# Mutating an antibody Fv against UPF0235 protein E6H02_09830

The target was UPF0235 protein E6H02_09830, from the Terrabacteria group.

Target sequence: MKLLTGRMRVSVHVTPRARRAGIDRVEHNRFRVAVTAPPREGLANKAVVELLAEYFHVPRSRVRIIRGQAGRRKIVEISE

Starting heavy chain (HC) and light chain (LC), each numbered sequentially: VH: QVQLQQSGAEVMKPGASVKISCKGTGYFSLFLPMEWVKQRPGHGLERIGEIIPAFGRTNYNEKFRGKATFTADKSSKTAYMQLSSLTSEDSAVYYCARDGVRLIALAYWGQGTSVTVSS VL: DVLMTQTPLSLPVSLGDQASISCRSSQSLLGFFDKDQLEWYLQKPGQSPKLLIYKASNRASGVPDRFSGSGSGTDFTLKISRVEAEDLGVYYCFQSKTDQPTFGGGTKLEIK

Predicted starting complex, target first:
């Protein structure tokens, strides 16, 4: 049981404009995420947040990109 | 959990149109495609096509182009399929289905909507 | 389009038998993340299809370990080690590699 912060930071490598969306957990804190959204107007970032929220069974508000918002390599924080 | 709830059975006349709904509940992502599948009595499964609700992108099996039209309402997490110019060959059970985010496979299926076209 | 050919079309068994169902695709299904994009679904009488196997060999949550998938590329097999009454129905393979995913024609598993 973990009561320290209720937060977890994961690294994410994003592939935009993929034919199919999906999440592959490579290591405990490292993910590959494919999204069908184009990399414009924050659509790819929004897709990444929504897919991770579904993956972790949390509301979208608990998933935030904290680093790498413009790049394909991102740090994402998930909070309880 | 993610669940898909479809609208009820329809009995229709030839030439009419029908619109079937599929509502997603739970932590349901709009960025995964919603698939539509047809099954005539005594026949196998046949993919009609898909829509990605977040931006309305559709991909139809060419056999169904002009027959089926997909739309979605993002605020209600509901996908729709309209079938036009109904004939007896459109009498079938229609399923919606969606990929699981972990599985990249049709992990979630609606209960099916029966459409009967009677002359 | 990718053609998906299932054999046999009908598979009569006695309860407790091993069953084996073949699915062949007209082109390789090796795709995203270097995984075969091949799935198996079971449709029991009067029910919606249910996912059994994804990425050729991975069991979906809640699927008993008597079900196993194998194969790669164009040739795939679903095996049921000891058929139970609840396993009866129609089995479909499905390719999700291309932008026009397709089902196989189905294999009906039924009692002799």
């Amino acid at each position: 049981m973990k009561l320290l912060t209720g937060r977890m930071r994961v690294s994410v490598h994003v592939t935009p404009r993929a034919r199919r969306a999906g999440i592959d957990r490579v290591e405990h804190n490292r993910f590959r995420v494919a999204v069908t959204a184009p990399p414009r107007e924050g659509l790819a970032n929004k897709a990444v947040v929504e897919l991770l929220a579904e993956y972790f069974h949390v509301p979208r508000s608990r998933v935030r990109i904290i680093r790498g918002q413009a790049g394909r390599r991102k740090i994402v924080e998930i909070s309880e | 959990q993610v669940q898909l709830q479809q609208s009820g059975a329809e009995v229709m006349k030839p030439g009419a149109s029908v619109k079937i709904s599929c509502k997603g509940t739970g932590y349901f992502s709009l960025f995964l495609p919603m698939e539509w599948v047809k099954q005539r009595p005594g026949h196998g499964l046949e993919r009609i096509g898909e829509i990605i609700p977040a931006f309305g992108r559709t991909n139809y099996n060419e056999k169904f182009r002009g027959k089926a039209t997909f739309t979605a309402d993002k605020s209600s997490k509901t996908a729709y399929m309209q079938l036009s110019s109904l004939t007896s060959e459109d009498s079938a059970v229609y399923y919606c289905a969606r990929d699981g985010v972990r599985l990249i496979a049709l992990a979630y299926w609606g209960q099916g909507t029966s459409v009967t076209v009677s002359s | 389009d990718v053609l998906m050919t299932q054999t046999p079309l009908s598979l009569p068994v006695s309860l407790g038998d091993q069953a084996s169902i073949s699915c062949r695709s007209s082109q390789s299904l090796l795709g995203f993340f270097d995984k075969d994009q091949l799935e198996w679904y079971l449709q029991k009488p009067g029910q919606s299809p249910k996912l059994l196997i994804y990425k050729a060999s991975n069991r979906a949550s809640g699927v008993p370990d008597r079900f196993s998938g194998s194969g790669s590329g164009t040739d795939f097999t679903l095996k049921i080690s000891r058929v139970e009454a609840e396993d009866l129905g129609v089995y479909y393979c499905f390719q999700s590699k291309t932008d026009q995913p397709t089902f196989g024609g189905g294999t009906k598993l039924e009692i002799k």

The structures and binding effects here were predicted rather than measured, so experiments might tell a different story.

## Trial 1: Aspartate for HC Tyr27, tyrosine for LC Asp99

Aspartate went in place of HC Tyr27, which lay against target His57, Val58 and Pro59, and tyrosine in place of LC Asp99, which grazed target Arg19. Predicted binding was greatly reduced. The complex could not be modelled confidently, and either the lost aromatic ring or the lost charge near Arg19 could have been responsible.

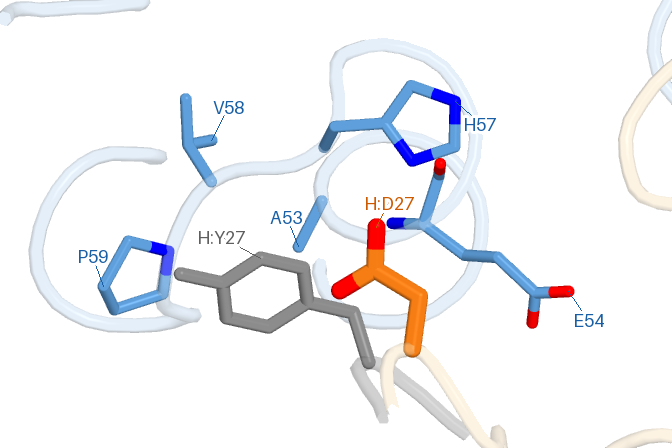
Aspartate (orange) in place of HC Tyr27 (gray), overlaid on the parent pose near target His57, Val58 and Pro59 (blue). Only one of the repeated predictions is pictured each time, with dashes for its possible hydrogen bonds; only those that persist from model to model count as bonds in the text.

## Trial 2: Proline for HC Val101

This trial put proline in place of HC Val101, which touched target Glu54 and Tyr55 and shared a backbone hydrogen bond with Ile23. The predicted effect was positive, and the variant became the parent sequence. Proline kept the hydrogen bond and the Glu54 contact. Its ring may have steadied the loop beside the flexible HC Gly100.

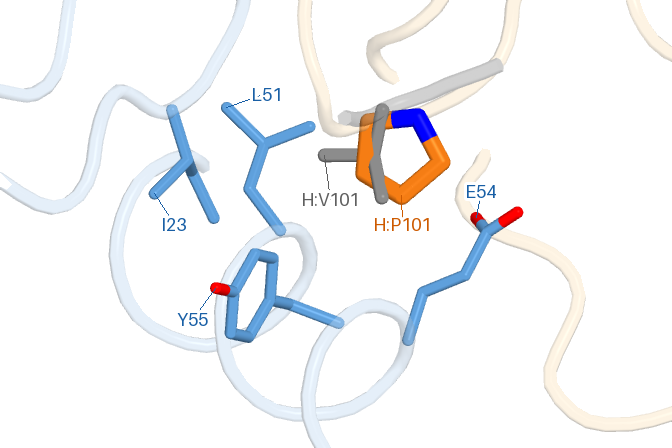
Proline in place of HC Val101, with target Ile23, Leu51, Glu54 and Tyr55.

## Trial 3: Threonine for HC Phe28, methionine for HC Ile104

Threonine went in place of HC Phe28 and methionine in place of HC Ile104, which had only brushed target Glu54 and Arg20, respectively. The pair was predicted to strengthen binding and was carried forward. Thr28 hydrogen-bonded to the backbone of target Glu50, while Met104 still barely reached Arg20. The new bond may have helped, but neither mutation was tested alone.

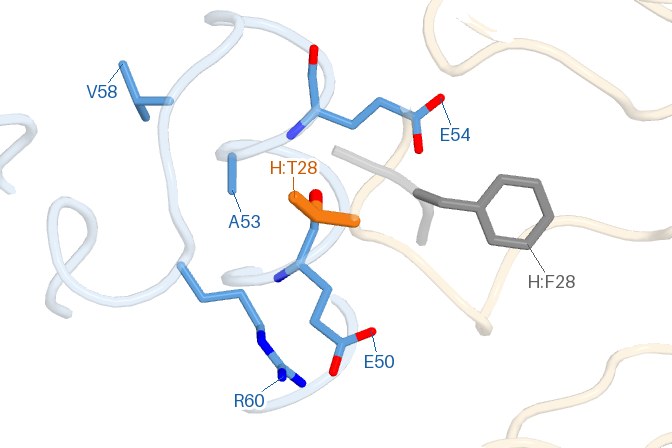
Threonine in place of HC Phe28, with target Glu50, Ala53 and Glu54.

## Trial 4: Lysine for HC Ser29

Lysine was tried in place of HC Ser29, which rested against target Glu50 and hydrogen-bonded through its backbone to Glu54. The predicted effect was strongly negative, and no reliable pose emerged. Although lysine complements acidic neighbours in charge, it may have been too long for this spot against the helix.

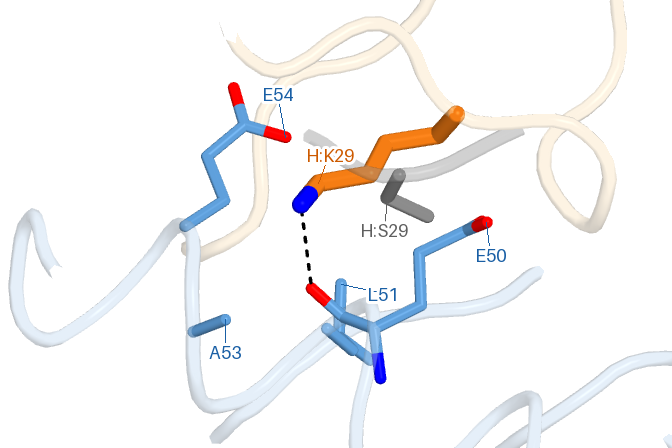
Lysine in place of HC Ser29, with target Glu50, Leu51 and Glu54.

## Trial 5: Valine for HC Leu103

Valine went in place of HC Leu103, which sat against target Gly22. This was predicted to weaken binding substantially. Valine made no lasting target contact, the pose shifted, and HC Ser29 lost its packing against target Glu50. Leucine's reach and shape may have helped seat the loop.

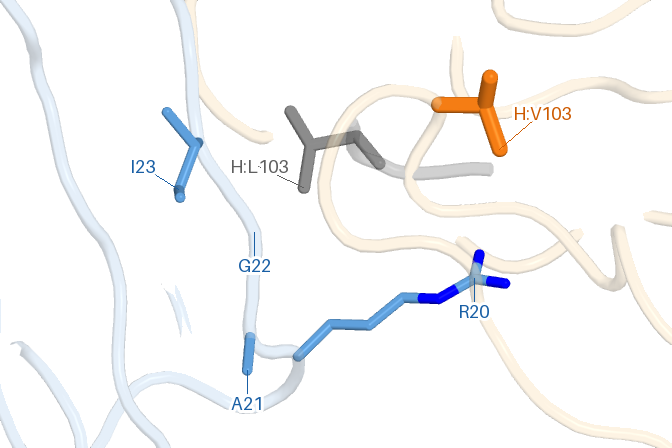
Valine in place of HC Leu103, with target Arg20 through Ile23.

## Trial 6: Glycine for HC Leu32, phenylalanine for HC Ile52, aspartate for HC Arg57

This trial combined glycine in place of HC Leu32, phenylalanine in place of HC Ile52 and aspartate in place of HC Arg57. Leu32 had touched target Ala21 and Leu51, and the other two Thr36. Predicted binding was sharply reduced, with no dependable pose. Removing leucine's hydrophobic surface or disturbing the fit around Thr36 could each have contributed.

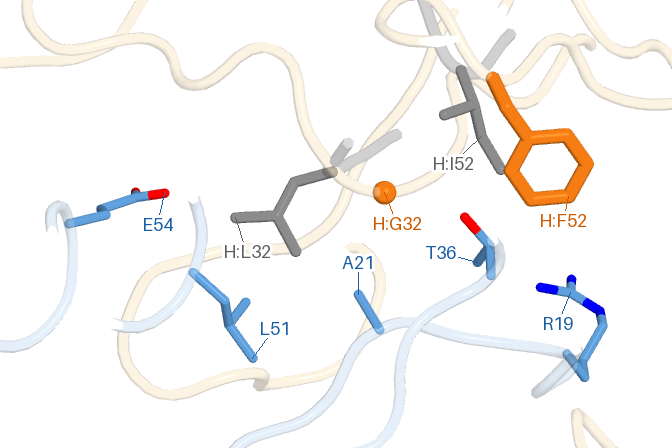
Glycine in place of HC Leu32 and phenylalanine in place of HC Ile52, with target Ala21, Thr36 and Leu51.

## Trial 7: Isoleucine for HC Pro53, valine for HC Pro101, asparagine for LC Asp36

Isoleucine went in place of HC Pro53, valine in place of HC Pro101 and asparagine in place of LC Asp36. Only Pro101 had consistently met the target, at Ile23, Glu54 and Tyr55. The predicted effect was strongly negative. Valine added packing against target Ile23 and Leu51, and HC Met104 engaged Arg20, while HC Leu103 left Gly22. These contacts did not readily explain the loss.

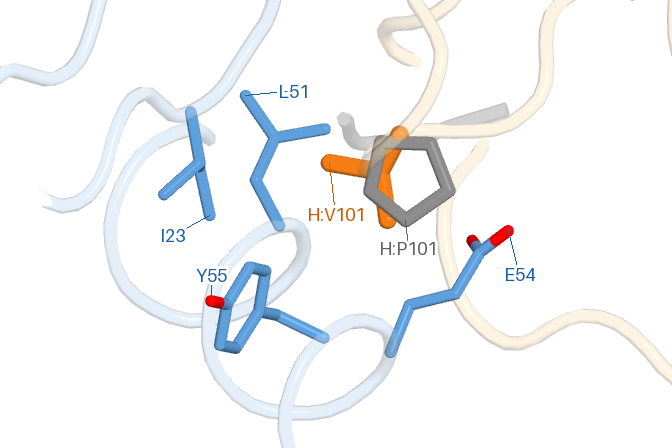
Valine in place of HC Pro101, with target Ile23, Leu51, Glu54 and Tyr55.

## Trial 8: Glycine for HC Tyr27, leucine for LC Phe33

The mutations were glycine in place of HC Tyr27, then resting on target Glu54, and leucine in place of LC Phe33, which covered target Asp24, Arg32 and Val33. Predicted binding was reduced. Glycine scarcely reached Glu54, and leucine lost Val33. Giving up one or both aromatic rings probably outweighed gains such as a salt bridge from HC Glu35 to target Arg20.

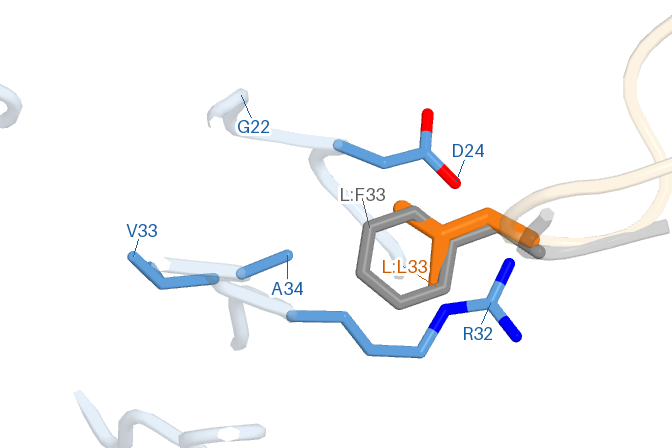
Leucine in place of LC Phe33, with target Asp24, Arg32 and Val33.

## Trial 9: Lysine for LC Phe33

Lysine in place of LC Phe33 changed the same contact with target Asp24, Arg32 and Val33. It was predicted to weaken binding greatly. Lysine touched only Arg32, bringing like charges together, and neighbouring LC Phe32 lost target Ala34. Repulsion likely compounded the loss of the ring.

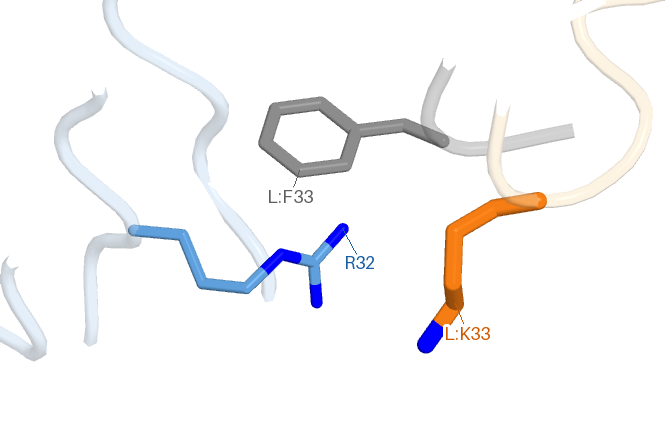
Lysine in place of LC Phe33 beside target Arg32, with the parent overlaid on the new pose.

## Trial 10: Arginine for HC Leu103

Arginine was tried in place of HC Leu103, the residue against target Gly22. Predicted binding fell steeply, and the antibody could not be placed with confidence. Together with the valine result, this suggested a position suited to leucine's particular shape and nonpolar character.

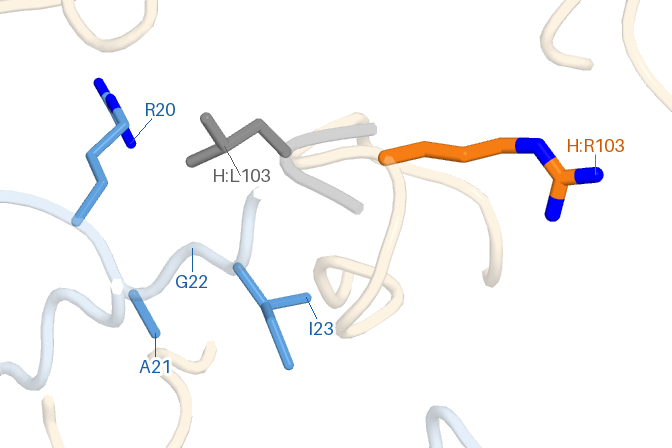
Arginine in place of HC Leu103, with target Arg20 through Ile23.

## Trial 11: Leucine for HC Phe55

Leucine went in place of HC Phe55, which lay on target Thr36 and Ala37. Predicted binding was improved, and the mutation joined the parent sequence. Leucine kept both contacts and reached target Leu43, while HC Phe31 gained Ala37. The smaller side chain may have fitted this target loop more closely.

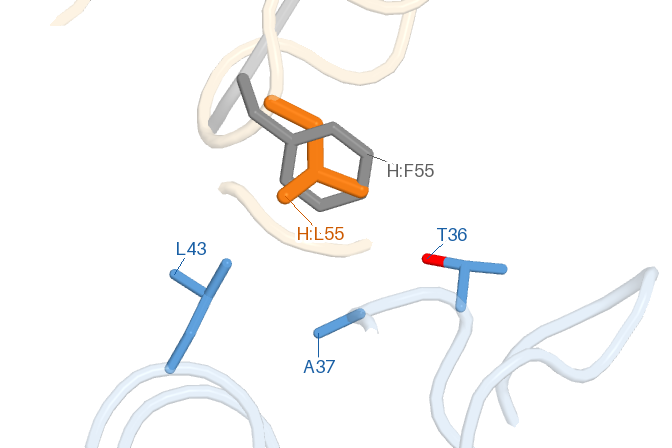
Leucine in place of HC Phe55, with target Thr36, Ala37 and Leu43.

## Trial 12: Valine for HC Pro101

Here the sole mutation was valine in place of HC Pro101, which contacted target Ile23, Glu54 and Tyr55. The predicted effect was strongly negative. Valine again added packing, but contacts shifted elsewhere: despite new ones to target Arg20, LC Gln37 lost its hydrogen bond to that residue and LC Lys55 its salt bridge to target Asp24. In this background, proline's rigidity may have mattered more than extra contact.

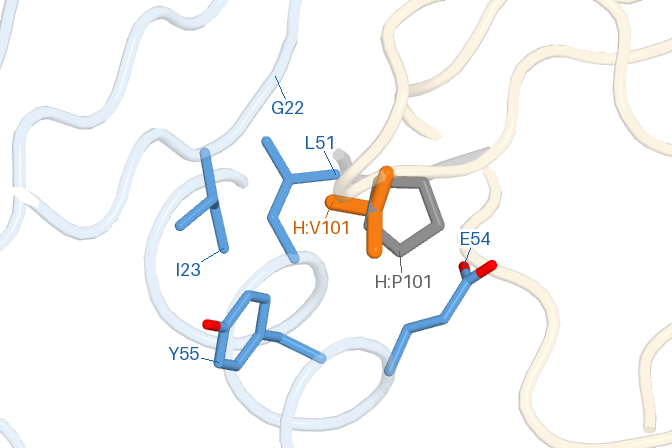
Valine in place of HC Pro101, with target Gly22, Ile23, Leu51, Glu54 and Tyr55.

## Trial 13: Asparagine for HC Gly100

Asparagine went in place of HC Gly100, which had no regular target contact. Predicted binding was essentially unchanged, so the parent sequence stayed. Asparagine made no steady contact either. HC Met104 engaged target Arg20 and took over Gly22 from HC Leu103, perhaps offsetting LC contacts lost at target Asp24 and Val33.

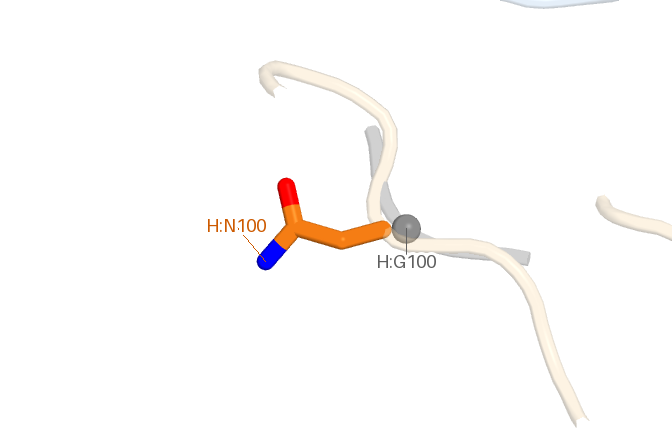
Asparagine in place of HC Gly100, with no target residue near enough to show.

## Trial 14: Alanine for HC Pro33, asparagine for HC Gly100, valine for HC Pro101

This trial combined alanine in place of HC Pro33, asparagine in place of HC Gly100 and valine in place of HC Pro101. Of these, only Pro101 had steady target contacts, with Ile23, Glu54 and Tyr55. The combination was predicted to strengthen binding and became the parent sequence.

Valine kept the backbone bond and nestled against target Gly22, Ile23, Leu51, Glu54 and Tyr55, while HC Arg57 gained Arg19 and Thr36. Ala33 and Asn100 stayed off the target. Since valine alone had fared badly and asparagine alone was neutral, the mutations probably worked together through loop shape, though alanine was never tested separately.

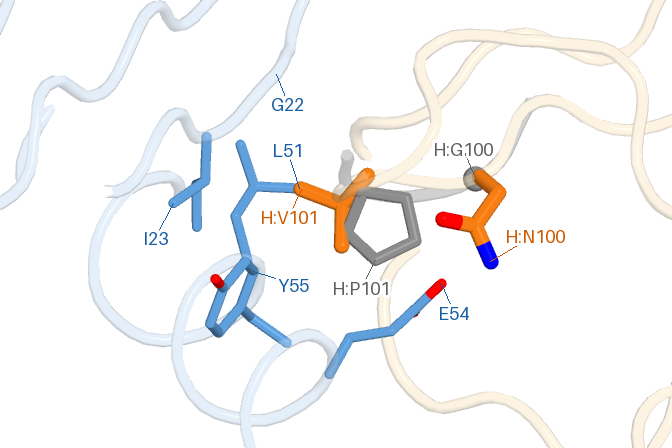
Valine in place of HC Pro101 and asparagine in place of HC Gly100, with target Gly22, Ile23, Leu51, Glu54 and Tyr55.

## Trial 15: Isoleucine for HC Ser29 and HC Leu55, arginine for LC Lys97

Isoleucine went in place of both HC Ser29 and HC Leu55, and arginine in place of LC Lys97. On the target, Ser29 had hydrogen-bonded to Glu50 and Glu54, Leu55 had touched Thr36 and Ala37, and Lys97 had grazed Arg19. The predicted effect was negative. Ile29 lay against the helix without either hydrogen bond, Ile55 lost Ala37, and Arg97 made no lasting contact. The missing bonds were one plausible cause among several.

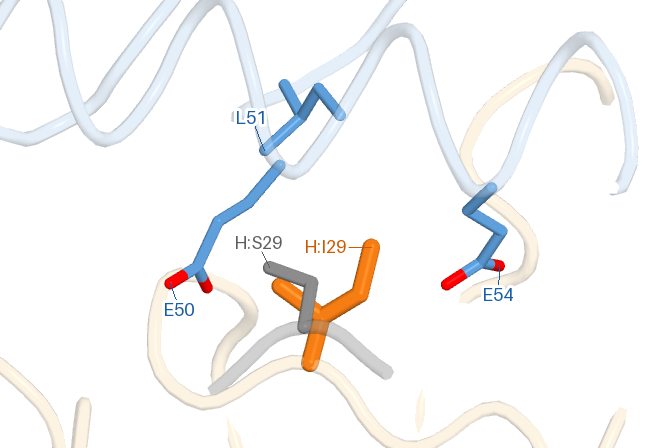
Isoleucine in place of HC Ser29, with target Glu50, Leu51 and Glu54.

## Trial 16: Asparagine for HC Arg57

Asparagine was tried in place of HC Arg57, which touched target Thr36 and hydrogen-bonded to the Arg19 backbone. The predicted effect was about neutral, and the mutation was not kept. Both contacts disappeared, so either they contributed little or a new salt bridge from LC Glu39 to target Arg20 may have compensated.

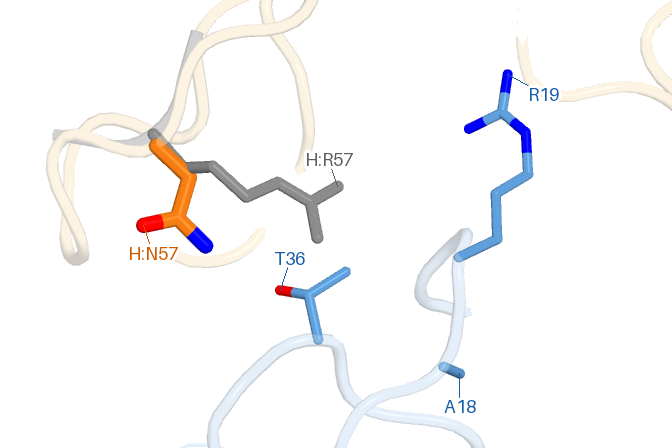
Asparagine in place of HC Arg57, with target Ala18, Arg19 and Thr36.

## Trial 17: Isoleucine for HC Thr28

Isoleucine went in place of HC Thr28, which by then only skimmed target Glu50 and Glu54. Predicted binding was reduced. Isoleucine just reached Glu54, and HC Tyr27 gained target His57, Val58 and Pro59, but HC Arg57 and LC Phe33 lost contacts. As with the earlier phenylalanine, a larger nonpolar residue may have suited this acidic patch less well than threonine.

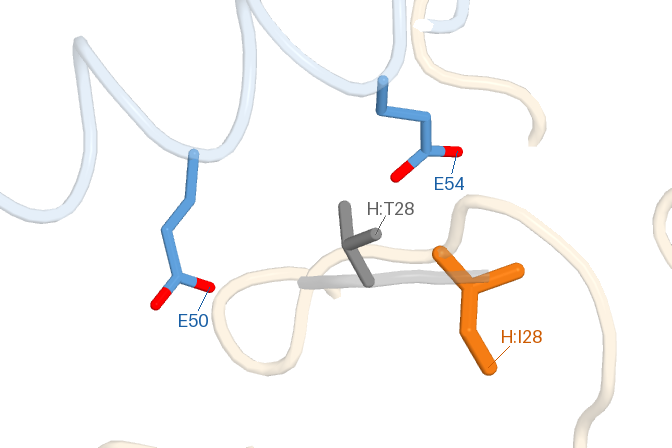
Isoleucine in place of HC Thr28, with target Glu50 and Glu54.

## The resulting design

The best design came from trial 14, and its predicted binding was greatly improved over the start, with a confidently modelled interface. Its HC carried threonine in place of Phe28, alanine in place of Pro33, leucine in place of Phe55, asparagine in place of Gly100 and methionine in place of Ile104. HC position 101 had returned to valine, and the LC was unchanged.

Final sequence: VH: QVQLQQSGAEVMKPGASVKISCKGTGYTSLFLAMEWVKQRPGHGLERIGEIIPALGRTNYNEKFRGKATFTADKSSKTAYMQLSSLTSEDSAVYYCARDNVRLMALAYWGQGTSVTVSS VL: DVLMTQTPLSLPVSLGDQASISCRSSQSLLGFFDKDQLEWYLQKPGQSPKLLIYKASNRASGVPDRFSGSGSGTDFTLKISRVEAEDLGVYYCFQSKTDQPTFGGGTKLEIK

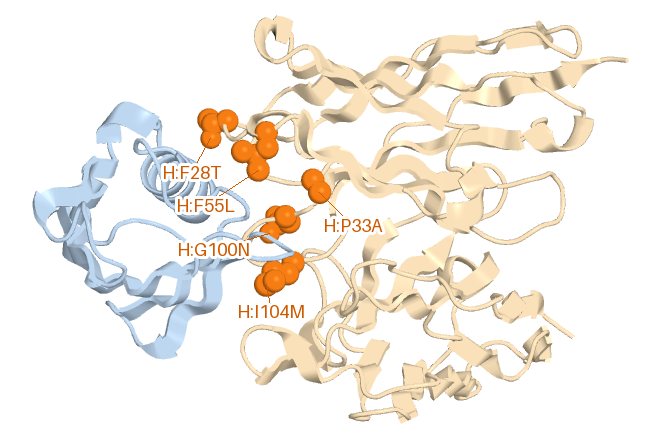
The final complex, with the target pale blue, the antibody pale orange and side chains that differ from the start as orange spheres.

## What this target wants from a binder

Beside target Glu50 and Glu54, the predictions favored small polar residues, HC Thr28 and Ser29. Hydrophobic packing came from HC Phe31 and Leu32 along that helix, HC Ile52 and Leu55 around target Thr36, and LC Phe32 and Phe33 on the target's strands. Salt bridges, never tested directly, joined HC Arg98, HC Asp99, LC Asp34 and LC Lys35 to target Glu54, Arg20, Arg32 and Asp24, respectively.

HC position 101 held a backbone bond to target Ile23, and its preferred side chain depended on context: proline alongside HC Pro33 and Gly100, but valine in the best design, alongside Ala33 and Asn100. Nearby, HC Met104 covered target Arg20 and Gly22.

The predictions argued against lysine at HC position 29 or LC position 33, isoleucine at HC position 28, and valine or arginine at HC position 103. Less certainly, because those mutations came in combinations, they also favored keeping the aromatic HC Tyr27 and the aliphatic HC Leu32 and Ile52.